# Redesigning a minibinder for an archaeal HTH domain protein

The target is an HTH domain protein from Archaea.

Target sequence: MRTVRDDDGTRYLLLKESTESSLVRDPETGEQQHLPNADLEPVDGESPLATAAEGVPDAARQVITAAHDERALGLLVELDDRGPLSVAELLSAYDLCESDLHGLLAEFRAAGLLAEATVHGQRGYDTTETASDGLAHLRD

Starting binder: SYEEEVEALVERAAARVSSEEDEFALSRLRKRIRRAKIKYGASEEYRDIAQELIAEFEEEVFGR

Predicted starting complex, target first:
Amino acid sequence: MRTVRDDDGTRYLLLKESTESSLVRDPETGEQQHLPNADLEPVDGESPLATAAEGVPDAARQVITAAHDERALGLLVELDDRGPLSVAELLSAYDLCESDLHGLLAEFRAAGLLAEATVHGQRGYDTTETASDGLAHLRD
Amino acid sequence: SYEEEVEALVERAAARVSSEEDEFALSRLRKRIRRAKIKYGASEEYRDIAQELIAEFEEEVFGR
């Protein structure tokens, strides 16, 4: 199975290739159709699994791929509900060692899910719109 | 529209915010309203929920 695209740039999962046409599936709708082989070209360097994941809202997908376990997810949820919070407040409130907390914050900041904030003159964090939107889709 | 109505109510409340702590509470309010919009769409239910959230925010920030 591989990713292909049509003349408009729309991407599909190639399910079955025949002599003159191919069966494809739209990852967002799940609908299948036959398209002429002449209208399709392979998409180099794109995993068909990445194409399939486009059926999940982008913000939710970013949260899922960045929050590696329950503790990481819980940190995002708490910052979304209670943020902005300083690093000192996070260390005081939760049973996390300093190195674990800083690792999680750095990973989420790099993923675009947290942004730095100043909280009572100290460094802190809050969720970005991406994180908030992603969590809203998942917590619904 | 209900979305425009809610936005106007939020901006009216936001105009009265003056302290750092009140800005944090406003940030949390905006997130709660955004979540309600995702769950209910720009519907009458969304507007009603947003009005309640704004009233809670106003009591917290201006009624204390």

All structures and binding effects here are computed rather than measured, with each design judged by a model's score for its interface.

## Along the binder's second helix

Q: The starting design is our first baseline. Its F24 rests on target P84 and V119, S27 hydrogen-bonds to target D126, and R35 forms salt bridges with target D80 and D81. What does F24I+S27H+R35H do?

A: The mutant is inferior by the score. H27 still bonds to D126, but I24 misses V119, and H35 trades both salt bridges for hydrogen bonds to target D80 and S132. Reduced packing or lost charge pairing could be responsible.

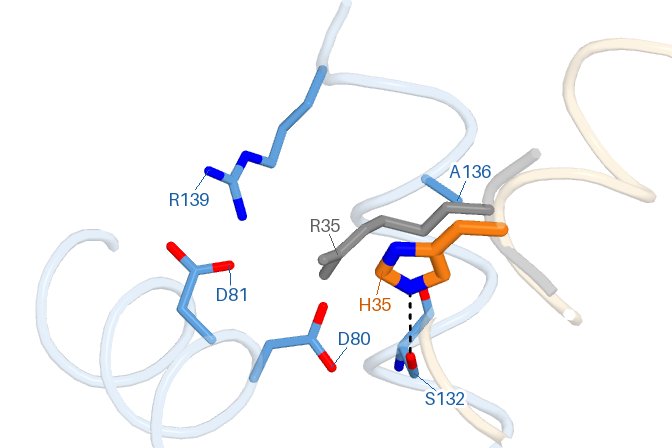
R35H beside target D80, D81 and S132, with the old side chain gray, the new one orange and target residues blue. These views use one predicted model apiece and draw its polar contacts as dashes; a bond that most other predictions lack is treated as absent in the text.

Q: Binder I38 lies against target D133, A136 and H137, while F24 covers target P84 and V119. How does F24W+I38L fare?

A: It scores as inferior, and the model cannot place it with confidence. Both swaps stay hydrophobic, so shape may matter at one or both sites.

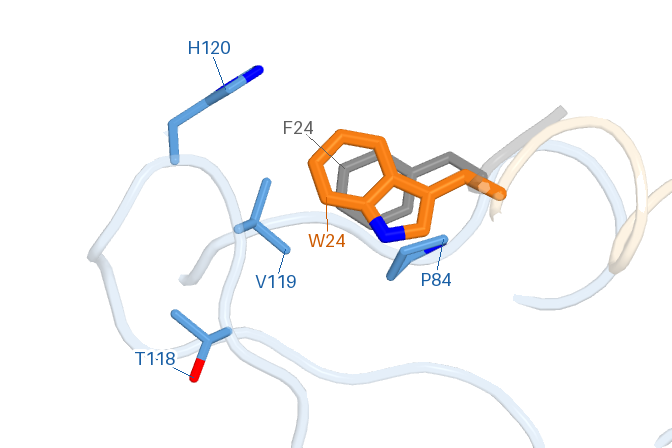
F24W near target P84, V119 and H120.

Q: Binder E20 leans on target H120 and hydrogen-bonds to its backbone. What if it changes along with the isoleucine beside target A136, in E20K+I38R?

A: This mutant is far inferior by the score and has no reliable binding pose. Reversing one charge, or putting another where a hydrocarbon side chain packed, could each disrupt the fit.

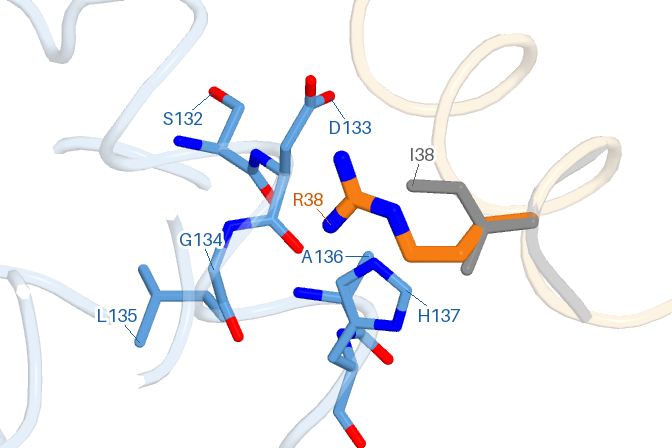
I38R laid onto the baseline's pose, near target D133, A136 and H137.

## Around target H120 and the interface's outskirts

Q: Neither E23 nor Y40 of the binder touches the target consistently. What comes of E23R+Y40H?

A: It is superior by the score and becomes the baseline. The new residues make no lasting contact either, though binder K39 gains a hydrogen bond to the backbone of target R139. Extra positive charge may suit this acidic target, but neither swap is tested alone.

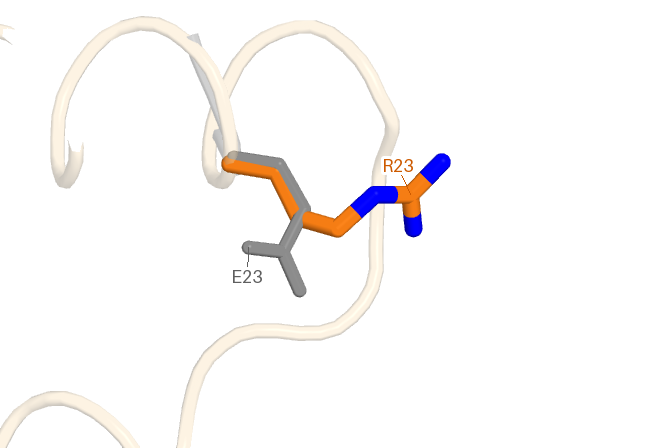
E23R, with no target residue close enough to draw.

Q: Binder E20 holds target H120, R28 meets target R82 and G83, and K39 reaches target R139 and D140. What about E20H+R28Q+K39R?

A: The score puts it far below the baseline. With no trustworthy pose to inspect, we can only suspect that some of the hydrogen bonds to the target's backbone are hard to replace.

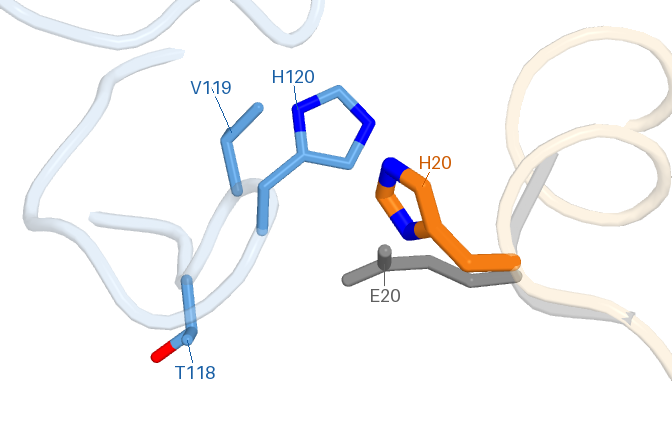
E20H laid onto the baseline's pose, near target T118, V119 and H120.

Q: Binder E21 hydrogen-bonds to target H120, while Q51, on the third helix, has no regular target partner. Where does E21D+Q51K land?

A: It comes out superior, and both swaps are carried forward. D21 keeps the H120 bond and K51 finds no partner, so the contacts don't explain the gain. A shorter, less flexible acid or the added positive charge might help.

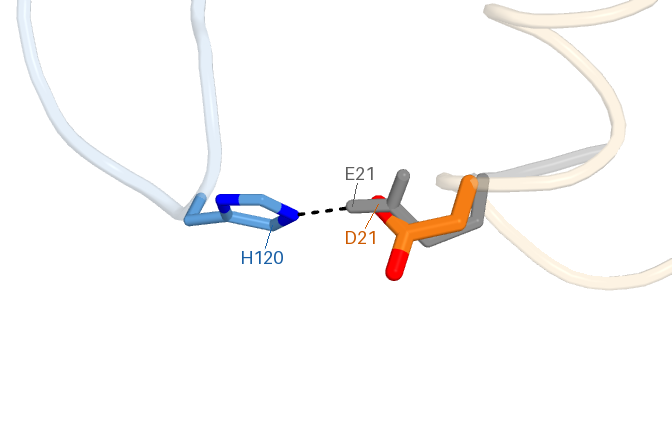
E21D beside target H120.

Q: Binder E4, S19 and E45 sit in the first helix, a loop and the third helix, all without sustained target contact. What is the effect of E4A+S19T+E45R?

A: The score is essentially unchanged, and the baseline stays. The replacements do not engage the target either. Net charge rises here too, so a more positive binder is not automatically favored.

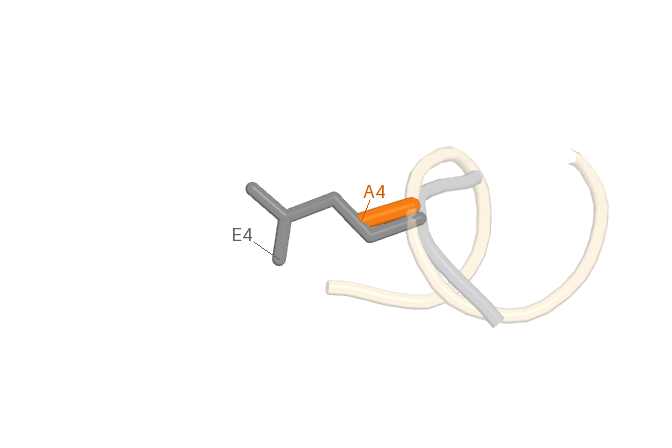
E4A, with no target residue within drawing range.

Q: Like E4, binder L9 in the first helix and I33 in the second lack a stable target contact. How does E4A+L9A+I33V compare?

A: It is about level with the baseline and is not kept. The smaller side chains also stay off the target, and the modelled binder seems to tolerate the trimming.

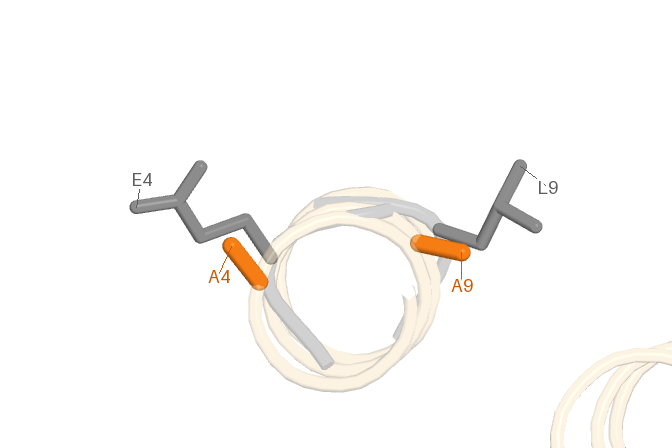
E4A and L9A, with no target residue near enough to show.

## Around target D80, P84 and D126

Q: Binder K31 lies against target D80, forms a salt bridge with D126 and hydrogen-bonds to T127. Binder K39 bonds to the target backbone at A136 and R139 and touches D140. What happens with K31R+K39R?

A: By the score, it is inferior. R39 keeps the same contacts, while R31 adds contacts with target D80 and S132, including a D80 salt bridge, but loses T127. Lysine's compact charged tip may fit here better than arginine's broad one, although R39 could contribute.

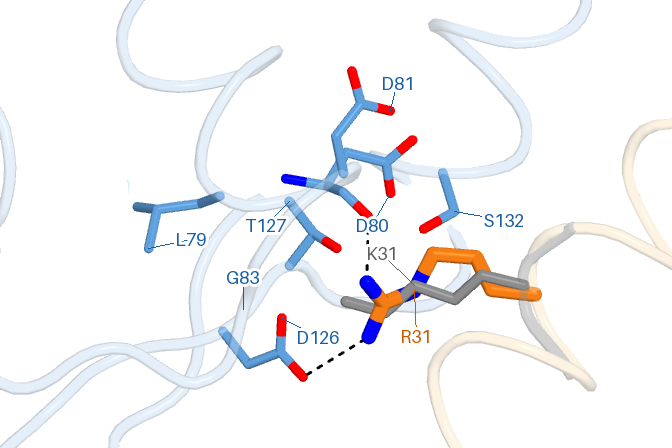
K31R among target D80, D126, T127 and S132.

Q: In the baseline, binder S27 only grazes target D126, and S19 and E45 have no consistent target partners. What does S19T+S27I+E45R bring?

A: This mutant is superior by the score and takes over as the baseline. I27 settles against target P84, and binder K31 picks up a hydrogen bond to the backbone of target D80. T19 and R45 remain out of contact and made no evident difference alongside E4A, which points to S27I. Isoleucine plausibly gives proline's nonpolar ring a surface that serine cannot.

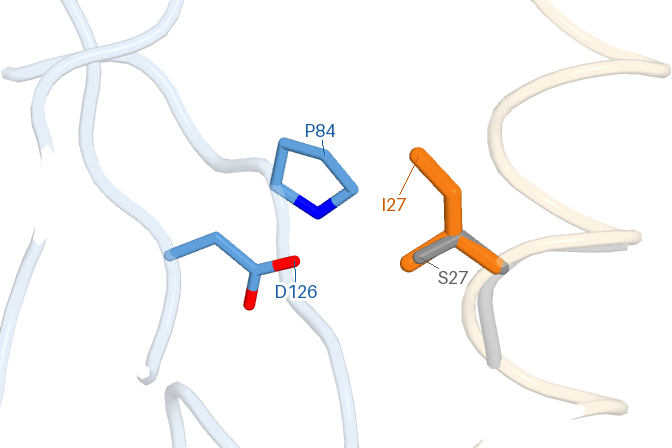
S27I near target P84 and D126.

Q: Binder K31 now bonds to target D126, T127 and the backbone of L79 and D80, while I38 sits against target D133, A136 and H137. How does K31H+I38M do?

A: It proves far inferior, and no convincing complex emerges. Histidine is shorter than lysine and mostly neutral, while methionine lacks isoleucine's branched shape. Either could be the problem.

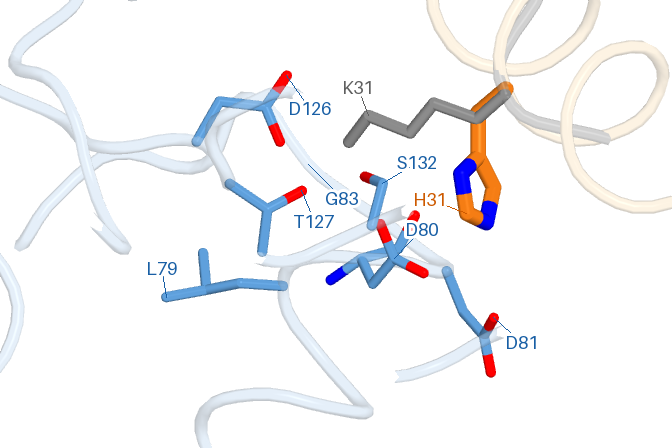
K31H laid onto the baseline's pose, near target D80, D126 and T127.

Q: What about K31L+I38T, at the same two binder positions, which face target D126 and A136 respectively?

A: Again the result is far inferior by the score, with the binder's placement uncertain. Leucine cannot make lysine's polar bonds, and threonine offers less nonpolar surface than isoleucine. Both losses are plausible causes, and their shares are unknown.

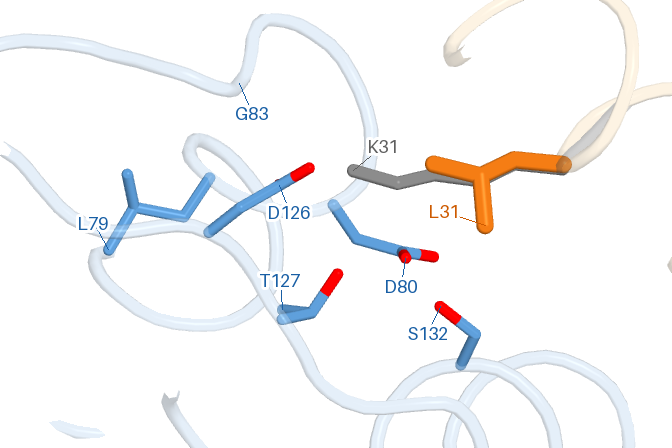
K31L laid onto the baseline's pose, beside target L79, D80 and D126.

Q: Binder I27 touches target P84, while R23 has no settled contact. What follows from R23E+I27H?

A: The mutant ranks as inferior. H27 exchanges the P84 packing for a hydrogen bond to target D126, and E23 has no partner. Both mutants carrying H27 have fallen short, suggesting that packing serves this position better, though restoring the acid at 23 may also cost something.

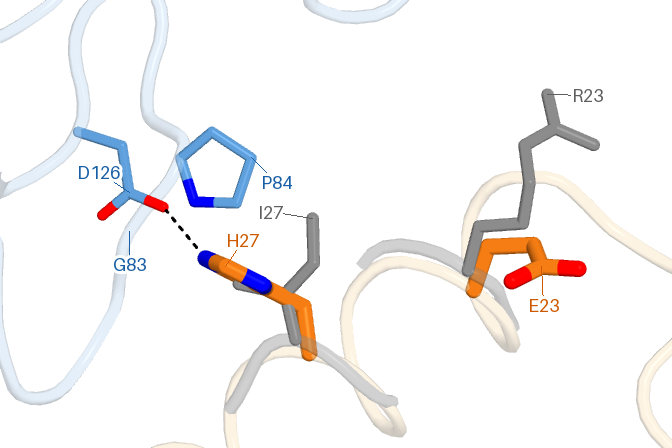
I27H and R23E, with target G83, P84 and D126.

## The contacts at target A136, H120 and R82

Q: Binder D21 bonds to target H120, I38 meets target D133, A136 and H137, and K51 has no firm contact. How does D21E+I38V+K51L turn out?

A: It is inferior to the baseline by the score. E21 and V38 keep the same partners and L51 has none, so these contacts offer no clear explanation. Elsewhere, binder K31 loses its bond to target T127, the same bond missing in K31R+K39R, which hints that it matters.

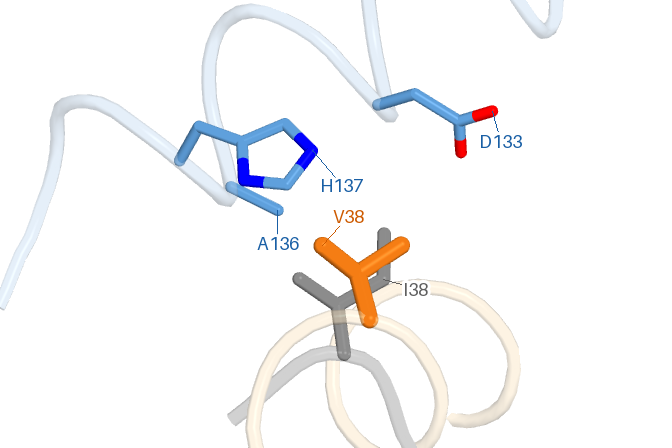
I38V against target D133, A136 and H137.

Q: Binder R28 lies along target R82 and bonds to the backbone of R82 and G83. What if it changes together with the partners of target H120 and T127, in D21S+R28L+K31R?

A: The score marks it as far inferior, and the model finds no dependable pose. Leucine's side chain cannot donate arginine's hydrogen bonds, a likely cost, but the other swaps also alter bonding residues.

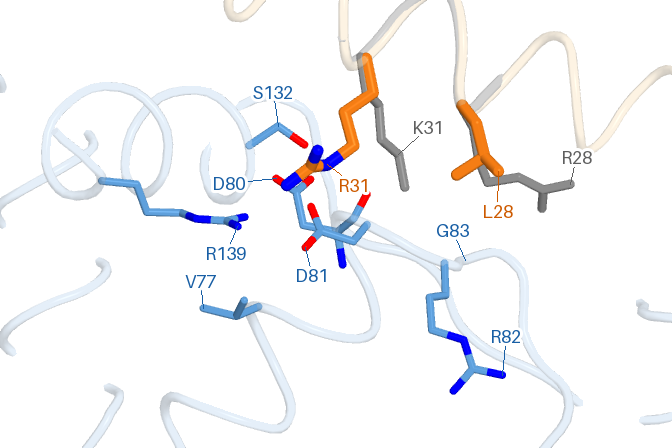
K31R and R28L laid onto the baseline's pose, near target D80, R82 and G83.

Q: D21L+R28Y changes the binder residues that bond to target H120 and to the R82 and G83 backbone, leaving K31 alone. What is the result?

A: This one is also far inferior, with no pose secure enough to read. Leucine cannot hydrogen-bond to H120, and tyrosine probably cannot reproduce arginine's grip on the backbone. Either may account for the drop.

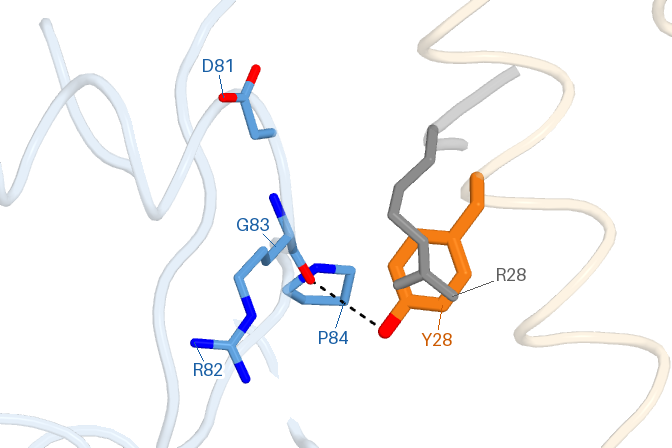
R28Y near target R82, G83 and P84.

## The interface as a whole

The best design is the baseline set by S19T+S27I+E45R, which also carries E23R+Y40H and E21D+Q51K. It is far superior to the start by the score, and its interface is predicted with confidence.

Final binder: SYEEEVEALVERAAARVSTEDDRFALIRLRKRIRRAKIKHGASERYRDIAKELIAEFEEEVFGR

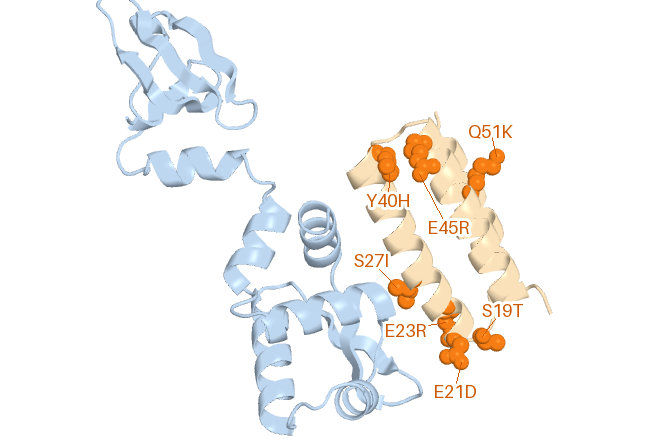
The final complex, with the target pale blue, the binder pale orange and side chains that differ from the start as orange spheres.

The predictions favor a binder whose second helix presents basic side chains to the target's acids. Binder K31 links target D126, T127 and the backbone at L79 and D80. R34 pairs with target E129 and D133, and R35 with target D80 and D81. Two more basic residues reach the target's backbone: R28 at R82 and G83, and K39 at A136 and R139. At the start of the helix, the acids E20 and D21 hold target H120.

Among these polar contacts, the model favors three nonpolar binder side chains: F24 on target P84 and V119, I27 on P84, and I38 against target D133, A136 and H137.

The predictions argue against replacing F24, K31 or I38, even with similar residues, and against disturbing E20 or R28, where every mutant is far inferior. Histidine at 27 or 35 also looks unpromising. Because the swaps always come in groups, these warnings apply more firmly to the combinations than to any single position. The model leaves the most freedom at positions away from the target, such as binder 4, 9, 19, 33 and 45.